# Mutating a minibinder against a phage tail assembly protein

The target is a phage tail assembly protein from bacteria, or possibly one domain of it: MIFNREFEFTLPRGFIDSQGKVHRKGLMRLATAADEVVPMRDFRAQQNPAYLPVLVLARVIVRLGELPEINAGVIENLFTADMAFLQDMYRRINEMAGEPVVNGVCPQCGCHHRIPLDFNDLKTFS

The starting design is a helical minibinder of 74 residues: RRRADFVLRMMRNYLRFLANVLRAEARGEDSEDARFLREFFGVDDDGTFREKLRAQYRNARDQYRAFERRYDRD

Backbone model:
């Protein structure tokens, strides 16, 4: 792997921390095989596979607002709309490529007028 | 439905990953994925590794089928 590609996002609702501050903007990186293999052994995921998204997202979210740490506790306490958004983003950025979408240009199709740096702009792409 | 699709995709990816390592081991190939799994399982012995890998594949397959059945019934 040559690049650690990161994609900006803005959560629909945002994570509300213990001080009441709302954290909406963040970064997600492309997943590696380890990001999907390691969670499979987690006791919580073994008891309930529906916990897998929490564990996978906690690994690939590099930044969320000003939070000092992104762990499973943060992810499991997201609003359902935020969780759905992140799952959709994860699927789209990792399915589109063996190679990630480069800012402004899709390397696989080459014909998009707007491939936003911010994943939220892809919503208008449907 | 989207949450179940995400989980099912993750489980399928895991099965594919394990199957690929199993095939490489059967051919005697050295692979980075096998080295990762040996470390992850905490196993150095080839016979024990392959036995554990097969067991993991069967268990993961059974979990996938059970989850898929529950999802399809809803």
């Amino acid at each position: 792997m040559i690049f650690n590609r990161e994609f900006e996002f803005t959560l629909p609702r945002g994570f509300i921390d213990s001080q009441g501050k709302v954290h909406r903007k963040g970064l997600m990186r492309l997943a590696t095989a380890a990001d999907e293999v390691v969670p499979m052994r987690d006791f919580r995921a073994q008891q309930n596979p529906a916990y897998l998204p929490v564990l996978v997202l906690a690994r690939v979210i590099v930044r969320l607002g000003e939070l000092p740490e992104i762990n499973a506790g943060v992810i499991e306490n997201l609003f359902t709309a935020d969780m759905a958004f992140l799952q959709d983003m994860y699927r789209r950025i990792n399915e589109m490529a063996g190679e990630p979408v480069v800012n402004g240009v899709c390397p696989q199709c080459g014909c998009h007028h707007r491939i936003p740096l911010d994943f939220n702009d892809l919503k208008t792409f449907s | 439905r989207r949450r179940a699709d995400f989980v099912l995709r993750m489980m399928r990816n895991y099965l594919r990953f394990l199957a690929n390592v199993l095939r490489a081991e059967a051919r005697g190939e050295d692979s980075e994925d096998a080295r990762f799994l040996r470390e992850f399982f905490g196993v150095d012995d080839d016979g024990t590794f392959r036995e554990k890998l097969r067991a993991q594949y069967r268990n993961a397959r059974d979990q996938y089928r059970a989850f898929e059945r529950r999802y399809d019934r809803d």

The site is largely helical. Target Val37, Val38, Met40, Pro49, Pro53 and Tyr90 offer nonpolar surface, while target Glu36, Arg41, Arg91 and Glu95 supply charge. The binder's first helix makes most of the contacts, with help from phenylalanines on its second and third helices.

All structures and binding outcomes described here are computed predictions, not measurements. Each mutant is compared with the parent sequence, meaning the best design up to that point, and every mutation is in the binder.

## Phe40Trp

Is the Phe40Trp mutant a stronger binder? No, it is predicted to be a weaker one.

Binder Phe40, on the second helix, rests against target Val37, Val38 and Arg41. Tryptophan keeps the aromatic character, but the mutant cannot be placed reliably on the target. The larger double ring may not fit the space that the phenyl ring occupies. Phe40 stays.

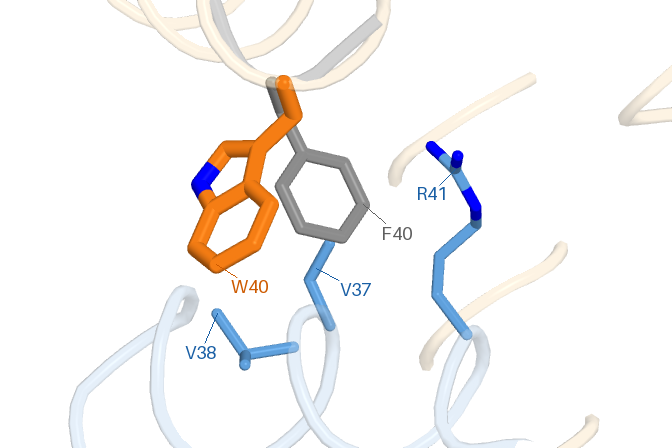
Phe40Trp is laid onto the earlier design's pose beside target Val37, Val38 and Arg41, with the old side chain gray, the new one orange and target residues blue. Throughout, dashed lines are the polar contacts of just the one model drawn; the description keeps to bonds found in a majority of the models.

## Phe6Tyr

Does Phe6Tyr make this binder stickier to the target? No, it is modelled as less sticky.

Binder Phe6, early in the first helix, nestles among target Pro53, Gln87 and Tyr90. Tyrosine adds only a hydroxyl, yet no dependable binding arrangement emerges. One possible reason is that the hydroxyl crowds the site or becomes buried without a hydrogen-bond partner. The parent sequence keeps Phe6.

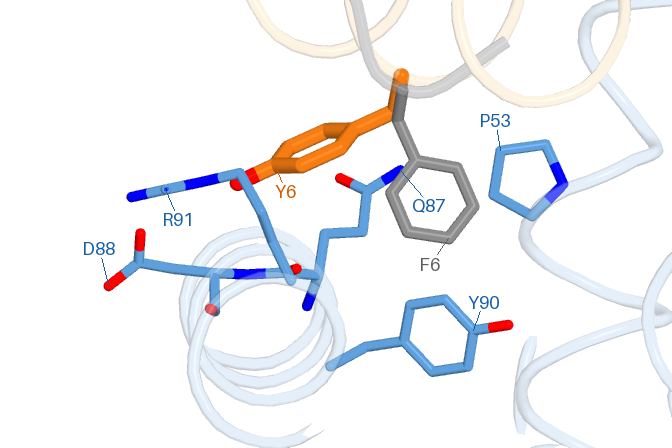
Phe6Tyr is shown with target Pro53, Gln87, Asp88, Tyr90 and Arg91.

## Lys52Val

Is the Lys52Val mutant going to bind the target worse? No, it is predicted to bind better.

Binder position 52 lies on the third helix, and neither lysine nor valine holds a steady contact with the target, so direct contacts do not explain the gain. The binder does shift on the target. Replacing a long, charged side chain with a short, nonpolar one may alter how its own helices sit together. Lys52Val joins the parent sequence.

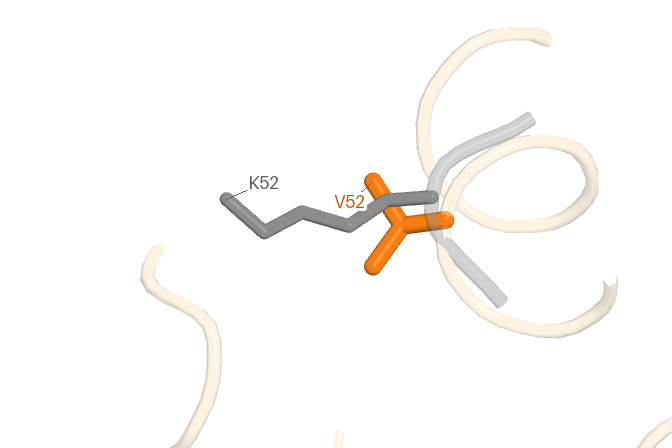
Lys52Val is shown with no target residue near enough to be drawn.

## Val7Ile/Tyr14Leu

Can you say whether Val7Ile/Tyr14Leu raises binding? It doesn't; it lowers predicted binding sharply.

Both positions are on the binder's first helix, where Val7 meets target Pro49 and Pro53, and Tyr14 covers target Val37 and Met40. Isoleucine adds bulk near the prolines, while leucine replaces a broad ring with a shorter, branched group. The mutant's placement is too uncertain to reveal new contacts, and the loss cannot be assigned to either mutation alone. Neither is kept.

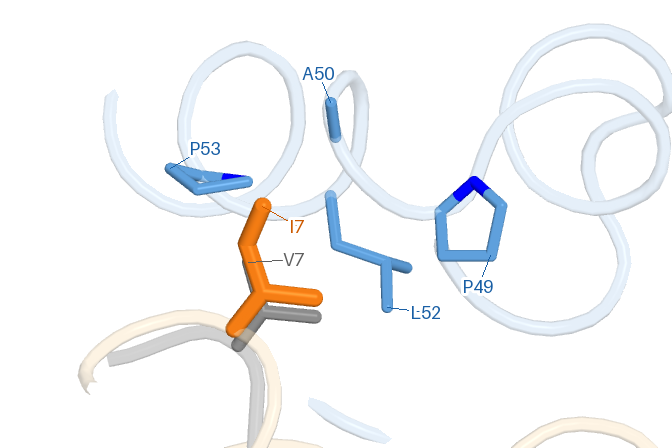
Val7Ile is shown with target Pro49, Ala50, Leu52 and Pro53.

## Tyr14Lys

Would you expect Tyr14Lys to loosen this binder's hold on the target? Yes, the computed hold is far looser.

This time binder Tyr14 changes alone, and the mutant finds no convincing position on the target. Lysine would bring a flexible chain and a positive charge to target Val37 and Met40, which offer no compensating charge. Losing the ring's flat packing surface probably matters as well. Tyr14 stays.

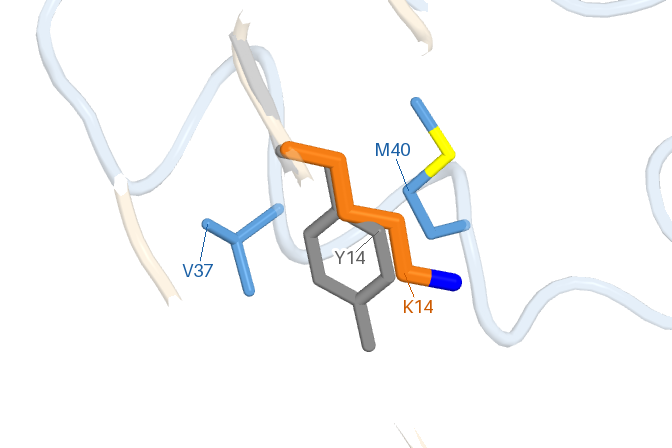
Tyr14Lys is laid onto the earlier design's pose beside target Val37 and Met40.

## Tyr14Thr/Phe41His

Is the Tyr14Thr/Phe41His mutant a stronger binder? No, it is predicted to be much weaker.

In the parent sequence, binder Tyr14 lies over target Val37 and Met40, and binder Phe41, on the second helix, leans on target Arg41. Threonine has much less reach than tyrosine, and histidine is smaller and more polar than phenylalanine. Either could weaken the packing, but they change together and yield no trustworthy model of the complex. Both are dropped.

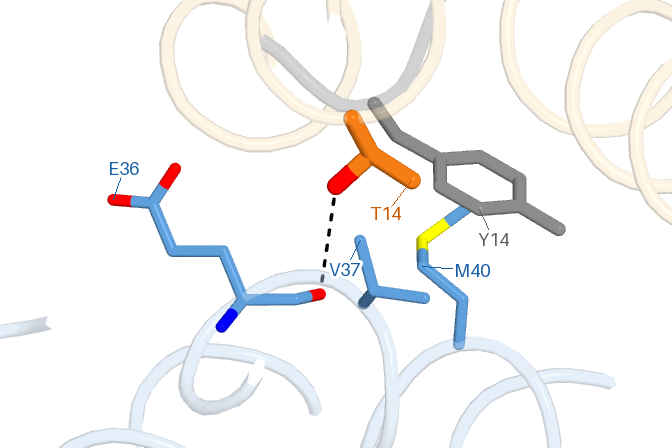
Tyr14Thr is shown with target Glu36, Val37 and Met40.

## Tyr14Met

Does Tyr14Met make this binder stickier to the target? No, it is computed to be far less sticky.

Methionine is nonpolar and flexible, which in principle suits target Val37 and Met40. Even so, the binder loses its well-defined placement when Tyr14 is replaced. This suggests that greasiness alone is insufficient, and that tyrosine's size, rigidity or hydroxyl contributes. The parent sequence is unchanged.

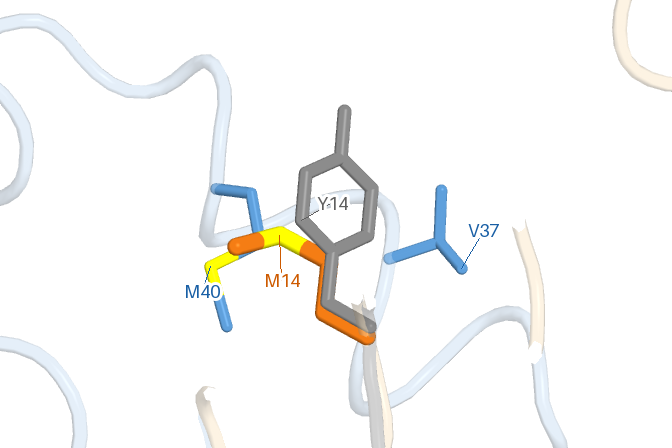
Tyr14Met is laid onto the earlier design's pose beside target Val37 and Met40.

## Asn13Arg/Gln56Glu

Is the Asn13Arg/Gln56Glu mutant going to bind the target worse? No, its predicted binding is better.

On the first helix, binder Asn13 makes a hydrogen bond to target Glu36, and arginine turns this into a salt bridge. On the third, binder Gln56 has no lasting target contact, whereas glutamate lies against target Arg41 and forms a salt bridge with it. The binder shifts, and its Met10 loses contact with target Tyr90.

Each new charge faces an opposite one, which plausibly explains the gain, although neither mutation is tested alone. Both join Lys52Val in the parent sequence.

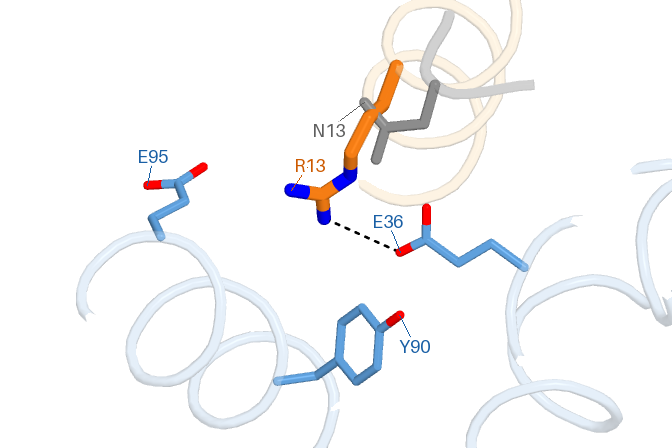
Asn13Arg is shown with target Glu36, Tyr90 and Glu95.

## Tyr14Met, revisited

Does Tyr14Met raise binding in this new parent sequence? It doesn't; it lowers predicted binding.

Here the mutant's contacts can be read. Binder Tyr14 touches target Val37 and Met40, whereas methionine touches target Glu36 and Met40, and binder Leu18 also comes to rest on target Met40. The lost cover over target Val37 may account for the decline. The penalty is less severe than before, perhaps because the added salt bridges help keep the binder in place. Tyr14 is again retained.

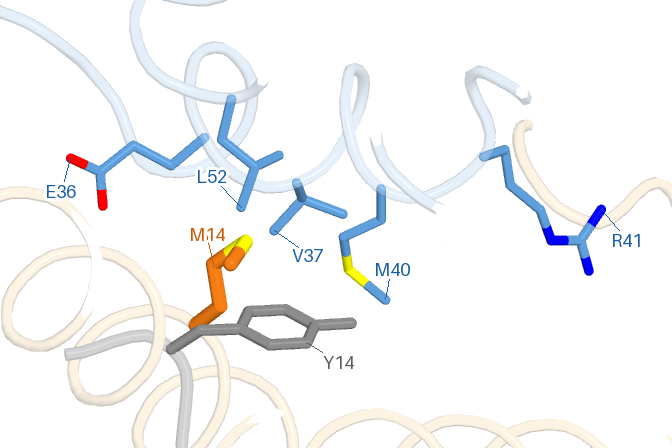
Tyr14Met is shown with target Glu36, Val37, Met40, Arg41 and Leu52.

## Leu37Met

Would you expect Leu37Met to loosen this binder's hold on the target? No, the modelled hold is essentially unchanged.

Binder Leu37, on the second helix, only grazes target Val37, and the longer methionine makes fuller contact with it. That valine is already surrounded by binder Tyr14, Phe17, Phe36 and Phe40, so further packing may have little to add. The parent sequence keeps leucine.

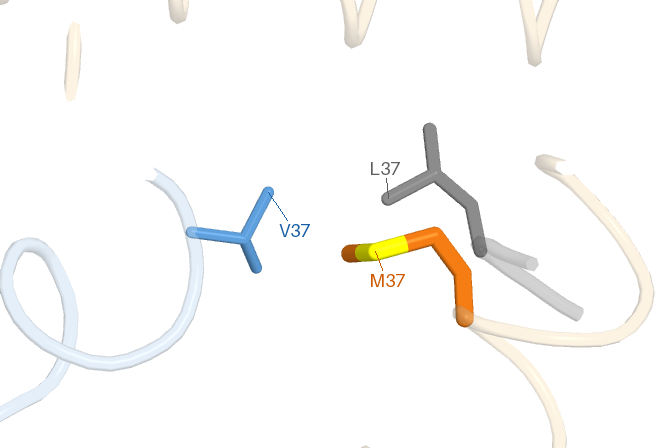
Binder mutation Leu37Met is shown with target Val37.

## Arg13Lys

Is the Arg13Lys mutant a stronger binder? No, it is predicted to bind about as well.

Lysine preserves the salt bridge that binder Arg13 makes with target Glu36. Elsewhere, binder Met10 loses its contact with target Val56 at no evident cost. The pairing with the glutamate seems to work with either positive side chain, without needing arginine's particular shape. Arg13 stays.

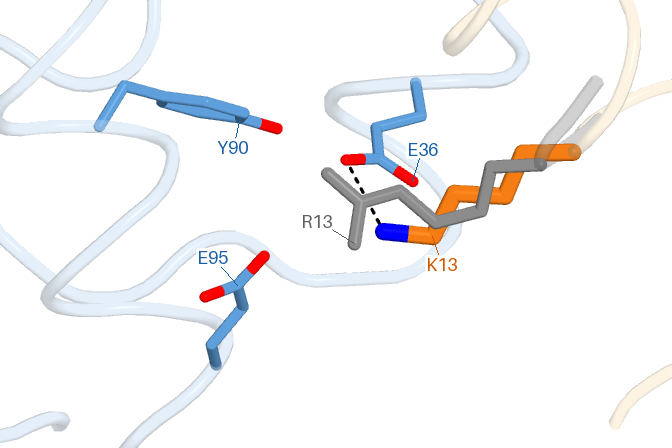
Arg13Lys is shown with target Glu36, Tyr90 and Glu95.

## Met10Val

Does Met10Val make this binder stickier to the target? Yes, it is predicted to be stickier.

Binder Met10 reaches from the first helix to target Val56. The shorter valine instead sits against target Glu36 and Met40, and the binder settles into a different position. New contacts appear along the same helix: binder Phe6 with target Val56, binder Val7 with target Leu52, and binder Leu15 with target Phe119, a loop residue.

A compact side chain here may let the whole helix fit more closely, so that its neighbours gain packing. Met10Val enters the parent sequence.

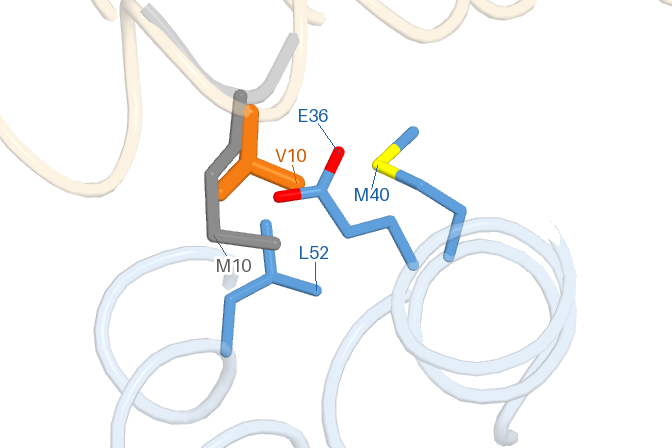
Met10Val is shown with the old binder laid onto the new pose, beside target Glu36, Met40 and Leu52.

## Leu15Trp

Is the Leu15Trp mutant going to bind the target worse? No, it is expected to bind about equally well.

Binder Leu15, on the first helix, touches target Phe119. Tryptophan, despite its size, makes no consistent target contact. The binder shifts, and its Tyr64 also parts from target Phe119. Since these losses have little effect, those loop contacts probably contribute little. Leu15 is retained.

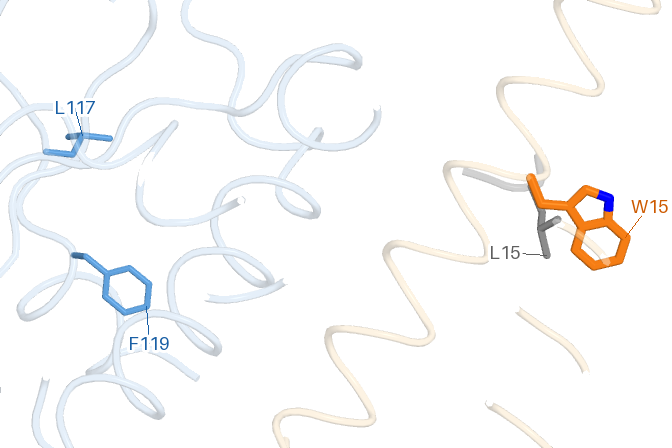
Leu15Trp is shown with target Leu117 and Phe119.

## Asp30Asn/Tyr57Ser

Can you say whether Asp30Asn/Tyr57Ser raises binding? It doesn't; computed binding is about flat.

Binder position 30 lies in a loop and has no steady target partner as either aspartate or asparagine. Binder Tyr57, on the third helix, just brushes target Phe119, and serine gives up that touch. Removing a charge and a ring appears to be tolerated because both lie outside the main interface. Neither mutation is carried forward.

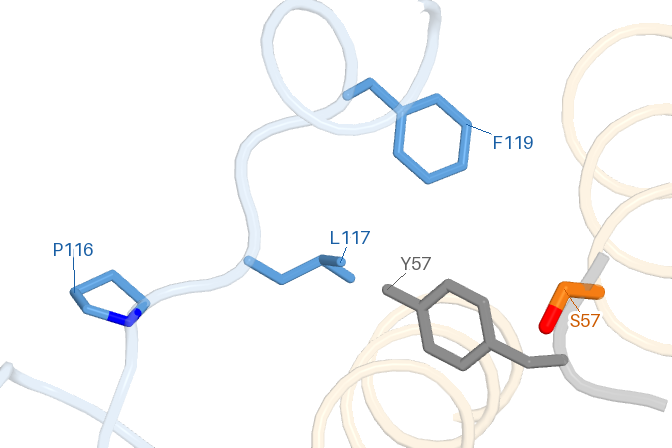
Tyr57Ser, from the double mutant, is shown with target Pro116, Leu117 and Phe119.

## Tyr57Ser

Would you expect Tyr57Ser alone to loosen this binder's hold on the target? No, the predicted hold is about the same.

Serine again loses the light touch of binder Tyr57 on target Phe119. This time the binder also shifts, and its Leu15 and Tyr64 come away from that phenylalanine. The result supports the idea that these loop contacts are dispensable, and suggests that Asp30Asn is not hiding a penalty in the double mutant. Tyr57 stays.

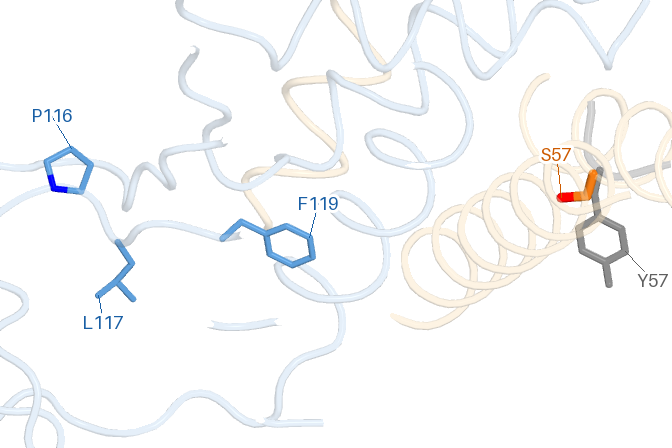
Tyr57Ser is shown with target Pro116, Leu117 and Phe119.

## Arg9Ser

Is the Arg9Ser mutant a stronger binder? No, it is modelled as binding about as well.

Binder Arg9, on the first helix, forms a salt bridge with target Glu95 but also lies against the like-charged target Arg91. Serine engages neither, so the lost attraction and the relieved repulsion may roughly cancel. Meanwhile, binder Met11 gains contact with target Leu52, and binder Tyr64 loses target Phe119. The parent sequence keeps Arg9.

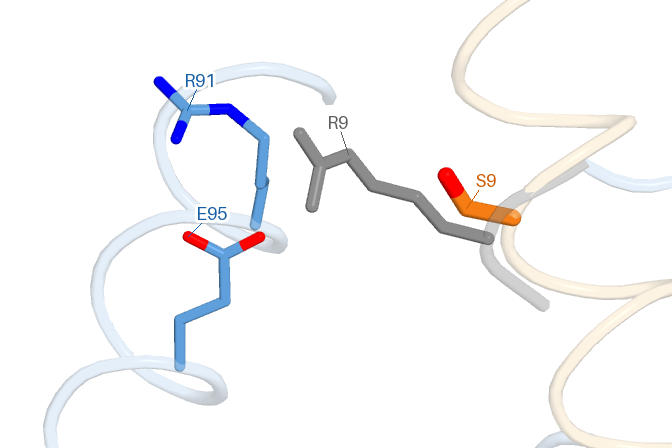
Arg9Ser is shown with target Arg91 and Glu95.

## Met10Val/Asn13Arg/Lys52Val/Gln56Glu

The best design carries these four mutations and is predicted to bind far better than the starting design, with a confidently modelled interface.

Its sequence is: RRRADFVLRVMRRYLRFLANVLRAEARGEDSEDARFLREFFGVDDDGTFREVLRAEYRNARDQYRAFERRYDRD

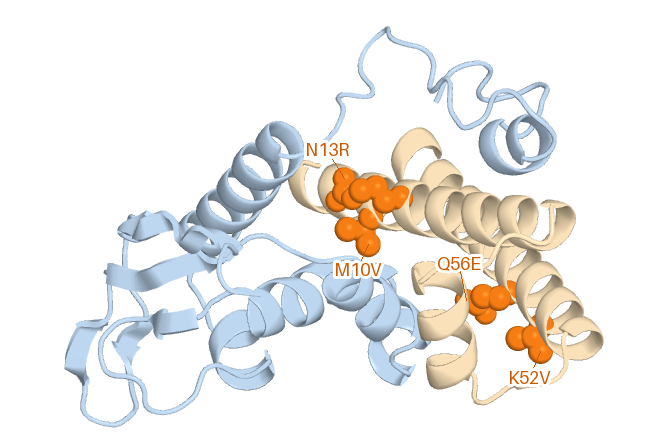
The final complex is shown with the target pale blue, the binder pale orange and the side chains that differ from the start as orange spheres.

## What this target wants from a binder

The predictions favor aromatic packing on the target's helices: binder Tyr14 over target Val37 and Met40, binder Phe40 against target Val37, Val38 and Arg41, and binder Phe6 among target Pro53, Val56, Gln87 and Tyr90. At binder position 10, they prefer compact valine to methionine.

They also favor complementary charges, tested as a pair: arginine or lysine at binder position 13 facing target Glu36, and glutamate at binder position 56 facing target Arg41. Valine is preferred to lysine at binder position 52, apparently for an indirect reason.

The predictions argue against replacing binder Tyr14 with the non-aromatic residues tried, enlarging binder Phe40 to tryptophan, or adding a hydroxyl to binder Phe6. They are largely indifferent to the mutations tried at binder positions 9, 15, 30, 37 and 57, so a contact gained or lost need not change predicted binding. What they favor overall is well-fitted rings and a compact nonpolar residue on the helical site, flanked by charges opposite to the target's own.